The surface this nanobody covers is built from helices. It offers a greasy patch of leucines and an isoleucine, aspartates along the rim of that patch, and a neighbouring stretch of small and polar side chains. It belongs to an Hpt domain-containing protein from Pleionea. Every structure and outcome we will look at is a computed prediction, and none comes from an assay.

Here is the target: MKEKILELKELLGDDFGILVEAYDVDNRKVLIDVEKHLSNQDAQQVANSIHSIKGASANLGAVELTQLCQAMEQSARGGDLSGAEEQLVTIKQLFEEAVTILKSV

And here is the starting nanobody: QVQLVESGGGLVQPGGSLRLSCAASGSNIIFLLTGWYRQAPGEQRESVASMNGEGSTRYADSVKGRFTISRDNAKNTVALQMNSLKPEDTAVYYCHALIRDRHGSLLYWGQGTQVTVSS

Structure prediction before any mutation:
Amino acid sequence: MKEKILELKELLGDDFGILVEAYDVDNRKVLIDVEKHLSNQDAQQVANSIHSIKGASANLGAVELTQLCQAMEQSARGGDLSGAEEQLVTIKQLFEEAVTILKSV
Amino acid sequence: QVQLVESGGGLVQPGGSLRLSCAASGSNIIFLLTGWYRQAPGEQRESVASMNGEGSTRYADSVKGRFTISRDNAKNTVALQMNSLKPEDTAVYYCHALIRDRHGSLLYWGQGTQVTVSS
């Protein structure tokens, strides 16, 4: 994760802060949407929303976060939301870790 | 899913011009950041030009005054106008974009287009 983030910082230069802000702000809003869709038992919208976090986290090389988002997405597309609340707790923790690393470099 | 597709590369004589284009698929997208980088064989990647969401631009010193980045939000395209081309500009040119849509924001990369400046 940190090695990939440093590569992006080198490439984007002074524009790197735009990536940091977008990941923090926009994807945090998407996680709120995931929580809302989960409370409404809307499995398709859970899958659609978590898919975006998966892609954004893969950009950073956040492998564990990406894998957990993939697992949640796959279950939700099959209509299975069992365990999704527990997965979302871990996803939020890993997301905050990624944001912390983004802001520290 | 959004895809970025570059076009406009080719062979050109020194002093000539090329216009690169990068088209983003999808609807209701917003470019937060767009840019071009290039890589010649055996060399490190070089950022060439970028434009933020407000339209502010940055250029590498090696291309200032010769290259111009532009964006057409209605067509979801980014362009690089390359004038007064030199042999040193020979490289594969890649576009990249940080794109916001209804699902969040994500960084995308093109597959690249070859630019060759030679007699």

We number residues straight along each chain, without an antibody numbering scheme. Each round changes the current lead, the best design so far, and is compared with it.

Round one makes two changes in the binder's CDR3, S105M and L107S. S105 hydrogen-bonds to target D26, and L107 uses its backbone to hydrogen-bond to target N59. Predicted binding is reduced. Methionine lies against target A22 and Y23 but gives up the bond to D26. Serine keeps the backbone bond, while the binder's W109 loses touch with target L8. Either the missing hydroxyl at 105 or the smaller side chain at 107 could be responsible.

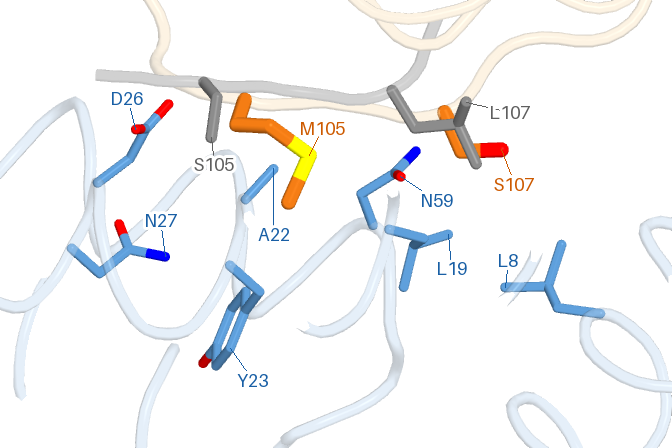
S105M and L107S near target A22, Y23, D26 and N59, with old side chains in gray, new ones in orange and target residues in blue. Only one of the repeated predictions is pictured each time, with dashes for its possible hydrogen bonds; only those that persist from model to model count as bonds in the text.

Round two pairs L33F in CDR1 with L98M in CDR3. L33 rests against target D15 and I18, and L98 against I18 and L19. Predicted binding is sharply reduced, and the nanobody has no reliable placement on the target. Both leucines meet I18, so reshaping them together may spoil a close fit, though we cannot divide the blame.

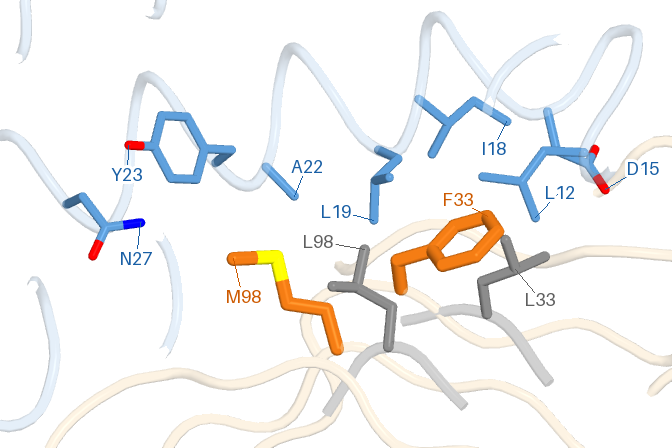
L33F and L98M with target D15, I18, L19 and A22.

Next come L98F and S105R, replacing the leucine on target I18 and L19 and the serine bonded to D26. The result is a large reduction in predicted binding, again without a trustworthy arrangement of the complex. Arginine could in principle pair with an aspartate, but both new side chains are bulkier and may simply lack room.

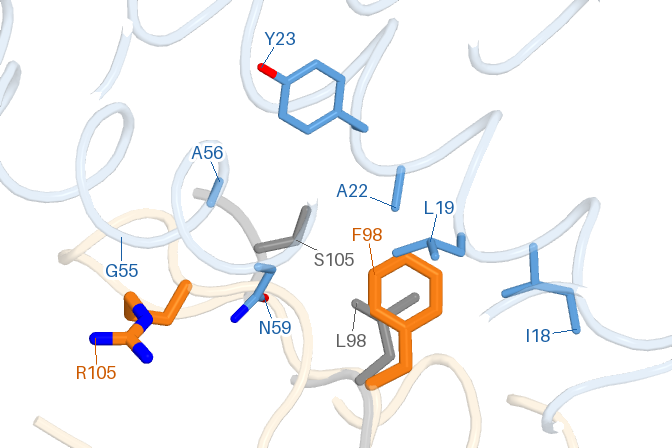
L98F and S105R laid onto the earlier design's pose, near target I18, L19, A22 and Y23.

Round four stays in CDR3 with H96K and L98P. H96 only grazes target L12, while L98 sits on the greasy patch. Predicted binding is greatly reduced, and the binding position becomes uncertain. Lysine would bring a charge close to target leucines, and proline restricts the backbone and removes its hydrogen-bond donor. Either might be disruptive.

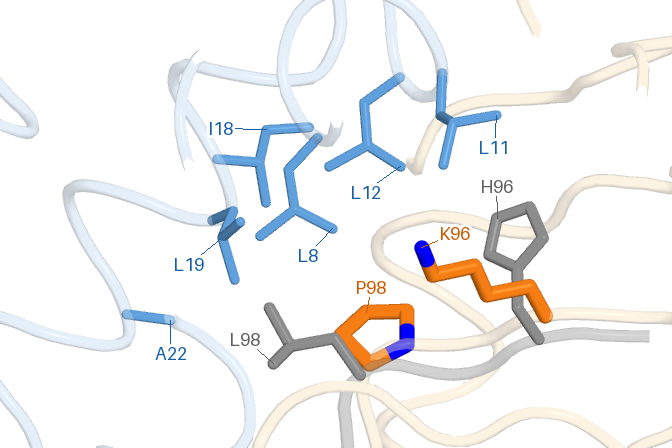
H96K and L98P with target L11, L12, I18 and L19.

Now a single change in CDR1, I29L, at a residue with no lasting contact with the target. Predicted binding is essentially unchanged. Leucine makes no steady contact either, although binder L98 now reaches target A22. A conservative swap away from the interface seems to matter little, and we keep the starting design.

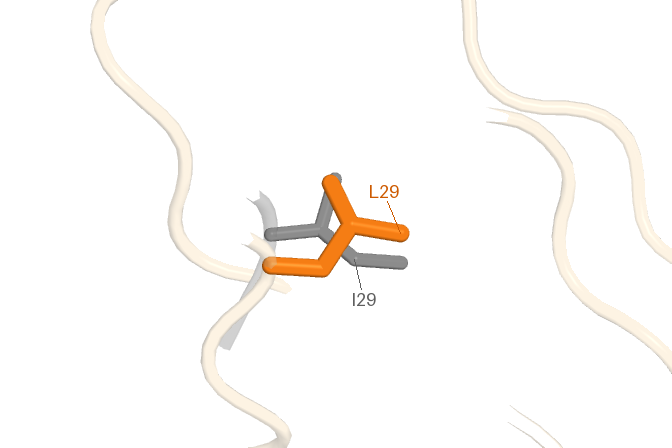
I29L, with no target residue close enough to be drawn.

Round six moves to CDR2 with S50I and R58Q. S50 hydrogen-bonds to target D15, and R58 lies against D14 and forms salt bridges with both D14 and D15. This leaves predicted binding about where it was. Isoleucine settles against target L12 and D15. Glutamine stays against D14 and hydrogen-bonds to D15 and to the backbone of L12 and D14. These contacts plausibly make up for the lost charge pairing, but the pair is not carried forward.

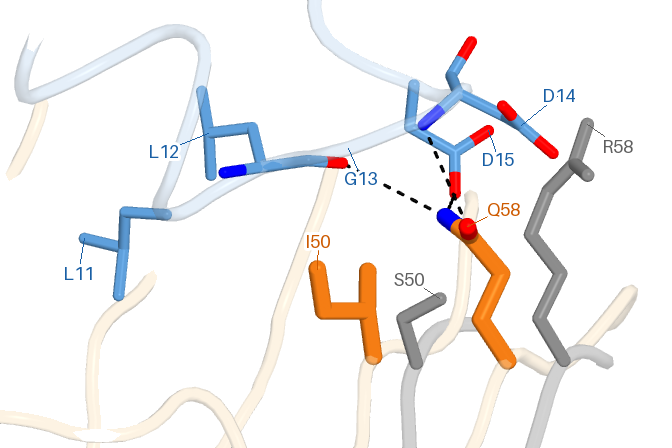
S50I and R58Q with target L12, D14 and D15.

With L107N we return to the CDR3 residue whose backbone bonds to target N59. Here predicted binding is reduced. Asparagine keeps that bond and adds another to N59, yet binder W109 loses its contact with target L8. With target L8 and L19 close by, a small polar side chain may cover the greasy surface too poorly for an extra hydrogen bond to compensate.

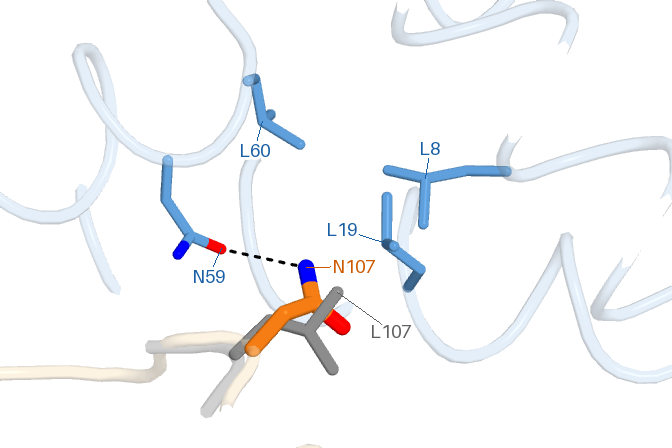
L107N with target L8, L19, N59 and L60.

Round eight tests L98N, at the leucine that leans on target I18 and L19. We see reduced predicted binding. Asparagine only brushes I18, L19 and A22, although binder L107 gains a contact with L19. The likely cost is trading a snug hydrophobic contact for an amide with no polar partner.

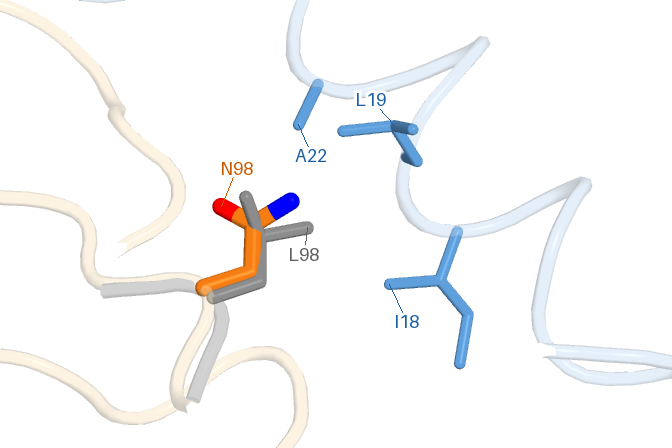
L98N with target I18, L19 and A22.

Then we try L98F by itself, over the same target I18 and L19. Predicted binding is reduced by a wide margin. The ring touches I18, L19 and A22, and binder R100 moves against target D26, so the contacts alone do not explain the loss. Taken with the asparagine result, it suggests that this site needs leucine's size and shape as well as its greasiness.

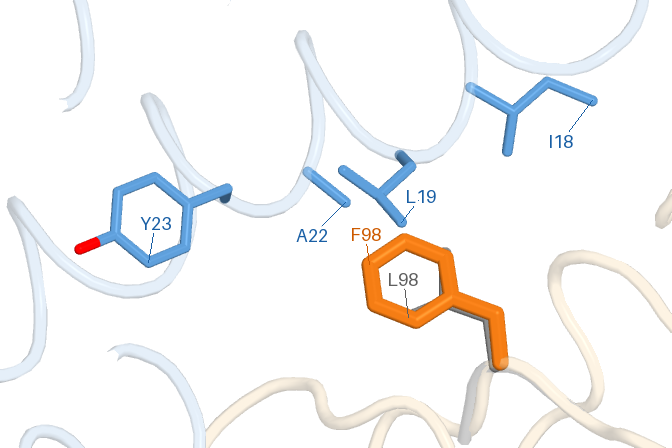
L98F with target I18, L19, A22 and Y23.

Round ten combines S105G and L106S in CDR3. S105 bonds to target D26, and L106 covers target G55, A56 and N59. Together they reduce predicted binding. Glycine still reaches D26 through its backbone, and binder L98 picks up A22, but serine at 106 barely meets target S52 and A56. Lost coverage of that helix is one plausible cause, and a floppier loop is another.

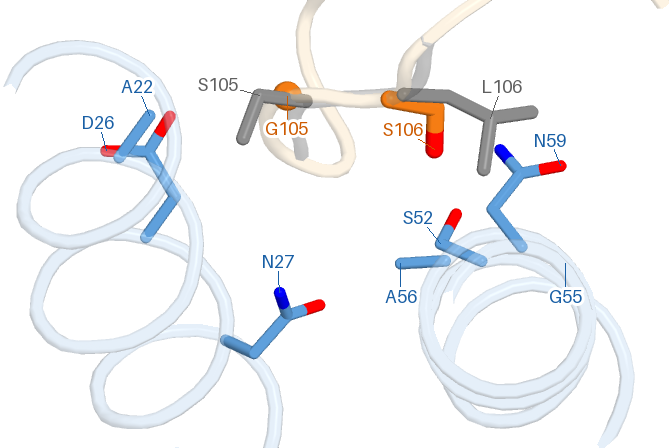
S105G and L106S with target D26, S52, G55, A56 and N59.

Next door in the loop is G104A, where the glycine just skims target V30. Predicted binding is effectively unchanged. Alanine lightly touches target N27, V30 and S52. Binder S105 gains a backbone hydrogen bond to N27, while binder H103 loses its own to S52. The exchange appears to even out, and the starting design remains the current lead.

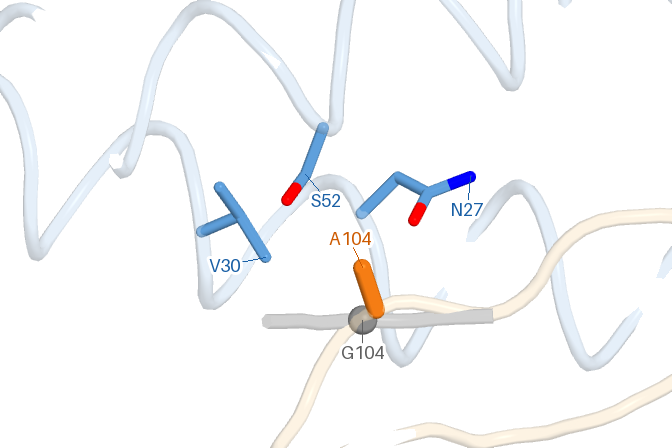
G104A with target N27, V30 and S52.

Round twelve is L106K, replacing the CDR3 leucine over target G55, A56 and N59. Predicted binding is improved, and this becomes the current lead. Lysine lies along G55 and N59, while binder L98 gains contact with target A22 and binder R100 with D26. The lysine makes no salt bridge. Its long carbon chain may cover the helix in a way serine cannot, leaving the charged tip in water, but its advantage over leucine is not clear from the contacts.

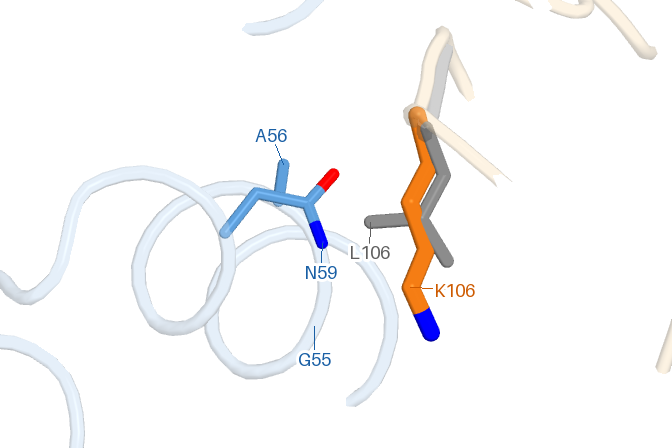
L106K with target G55, A56 and N59.

On that background come S50P in CDR2 and R100L in CDR3. S50 hydrogen-bonds to target D15, and R100 rests against D26 and forms a salt bridge with it. Predicted binding is heavily reduced, with no dependable docking position. Two polar links to aspartates go at once, and proline may distort its strand. Since S50 has been replaced before without an overall loss, its hydrogen bond alone is an unlikely explanation.

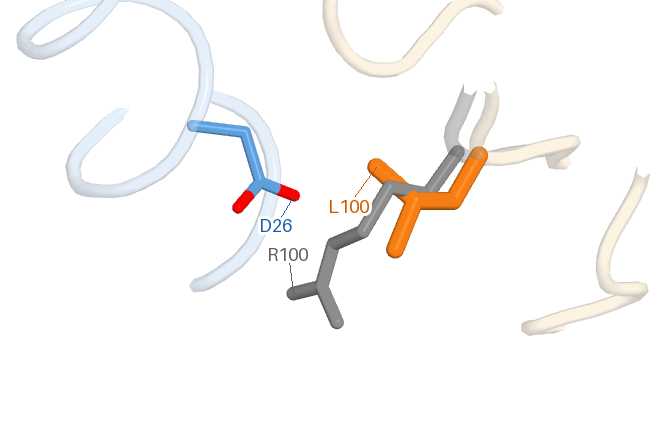
R100L with target D26.

Round fourteen brings S105T and L107H in CDR3. In the current lead, S105 sits against target D26 and hydrogen-bonds to it, to N27 and to the backbone of A22. L107 touches target L8 and L19 and keeps its backbone bond to N59. The pair improves predicted binding, and both changes are carried forward.

Threonine retains just the bond to D26. Histidine preserves the contacts of leucine and also lies against N59. Binder Y37 and H96 gain contact with target L12, while the contacts of L98 with A22 and W109 with L8 disappear, and R100 no longer presses against D26. A histidine ring may suit this boundary between greasy and polar surface, offering coverage that serine and asparagine lack. Still, neither change is tested alone, so the credit belongs to the pair.

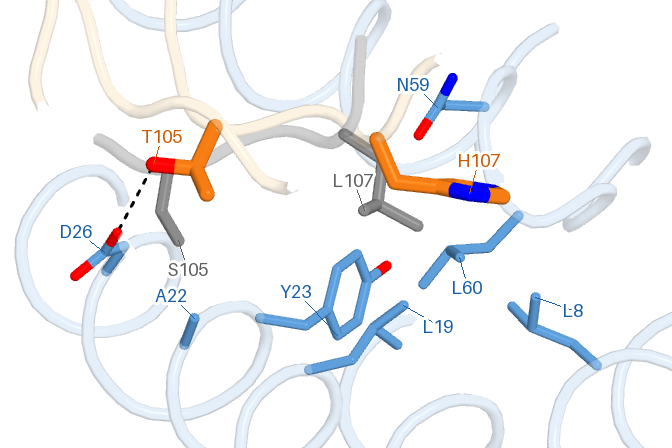
S105T and L107H with target L8, L19, D26 and N59.

Back in CDR2, we try N52F, where the binder's asparagine makes only glancing contact with target I18. Predicted binding is drastically reduced, and the complex cannot be placed with any certainty. A ring beside an isoleucine sounds attractive, but it may crowd the interface or disturb the loop.

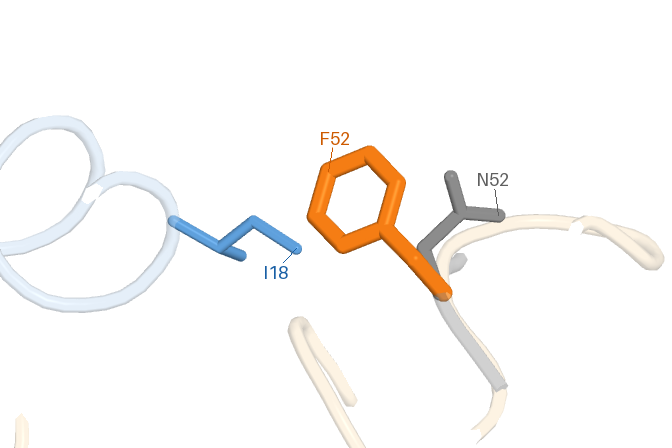
N52F laid onto the earlier design's pose, beside target I18.

Round sixteen makes N52D in CDR2 and R102E in CDR3. Binder N52 grazes target I18, and R102 has no persistent target contact. We get improved predicted binding and a new current lead with both changes. Aspartate still only grazes I18, glutamate lightly touches target H51 and S52, and binder H103 now rests against H51. Aspartate keeps the compact shape of asparagine, and the charge reversal at 102 may help settle the loop. These slight contacts do not really explain the gain or tell us which change supplies it.

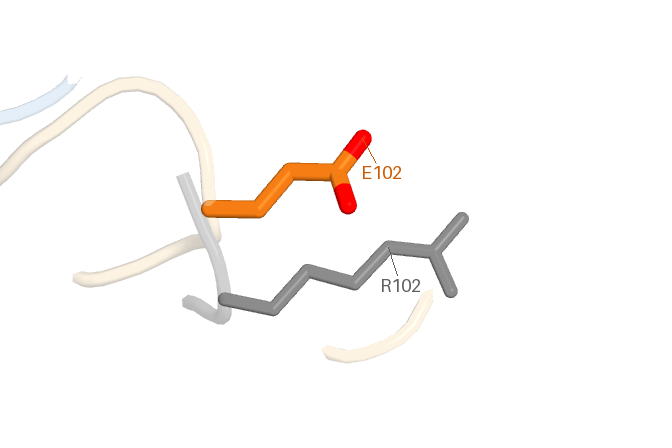
R102E, with no target residue close enough to be drawn.

Round seventeen combines L98F and H107L in CDR3. L98 contacts target I18 and L19, and H107 contacts L8 and L19 with a backbone bond to N59. Predicted binding is much reduced. Phenylalanine touches L19 and A22 but leaves I18, and leucine keeps L8 and the backbone bond but leaves L19. Binder Y37 also loses target L12, and H103 no longer rests on H51. L98F is the likelier cause, given its earlier result alone, though undoing the histidine may contribute.

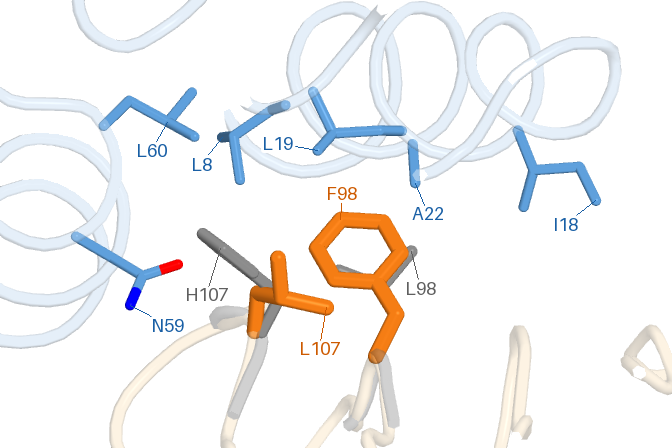
L98F and H107L with target L8, I18, L19, A22 and N59.

The best design overall is therefore the one from round sixteen, carrying N52D, R102E, S105T, L106K and L107H. Its predicted binding is greatly improved over the start, and its interface is modelled with confidence.

Here is its sequence: QVQLVESGGGLVQPGGSLRLSCAASGSNIIFLLTGWYRQAPGEQRESVASMDGEGSTRYADSVKGRFTISRDNAKNTVALQMNSLKPEDTAVYYCHALIRDEHGTKHYWGQGTQVTVSS

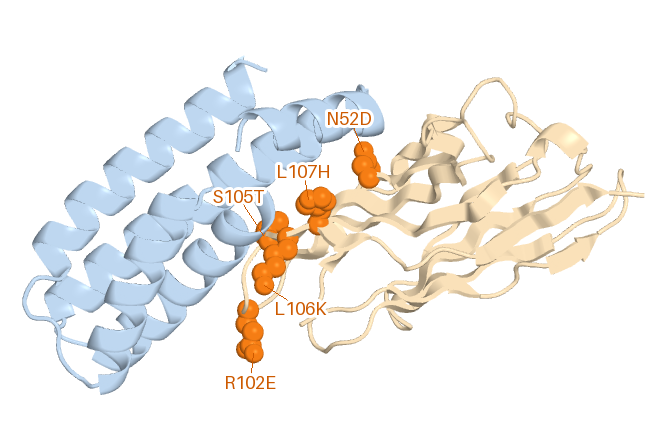
The whole final complex, with the target in pale blue, the binder in pale orange and the side chains that differ from the start as orange spheres.

So what does this target want from a binder? The predictions favor a closely fitted cover for its greasy patch. That means leucine at binder 98 over target I18 and L19, with L33 also on I18, and with framework Y37, R45 and W109 and CDR3 H96 around target L11 and L12. Along the acidic rim they favor polar partners: R100 and a small hydroxyl side chain at 105 for target D26, and S50 and R58 for D14 and D15, where isoleucine and glutamine together do about as well.

Toward the neighbouring helix, the predictions favor lysine at binder 106 along target G55 and N59, and histidine at 107, alongside T105, spanning L8 and L19 while its backbone holds N59. Binder H103 meets target H51, and the acidic pair D52 and E102 is favored at the edges. They argue against an aromatic ring at binder 52 or 98 and against small polar side chains at 98 or 107. Proline at 50 or 98 and loss of R100 also look risky, though these are seen only in combination with another change.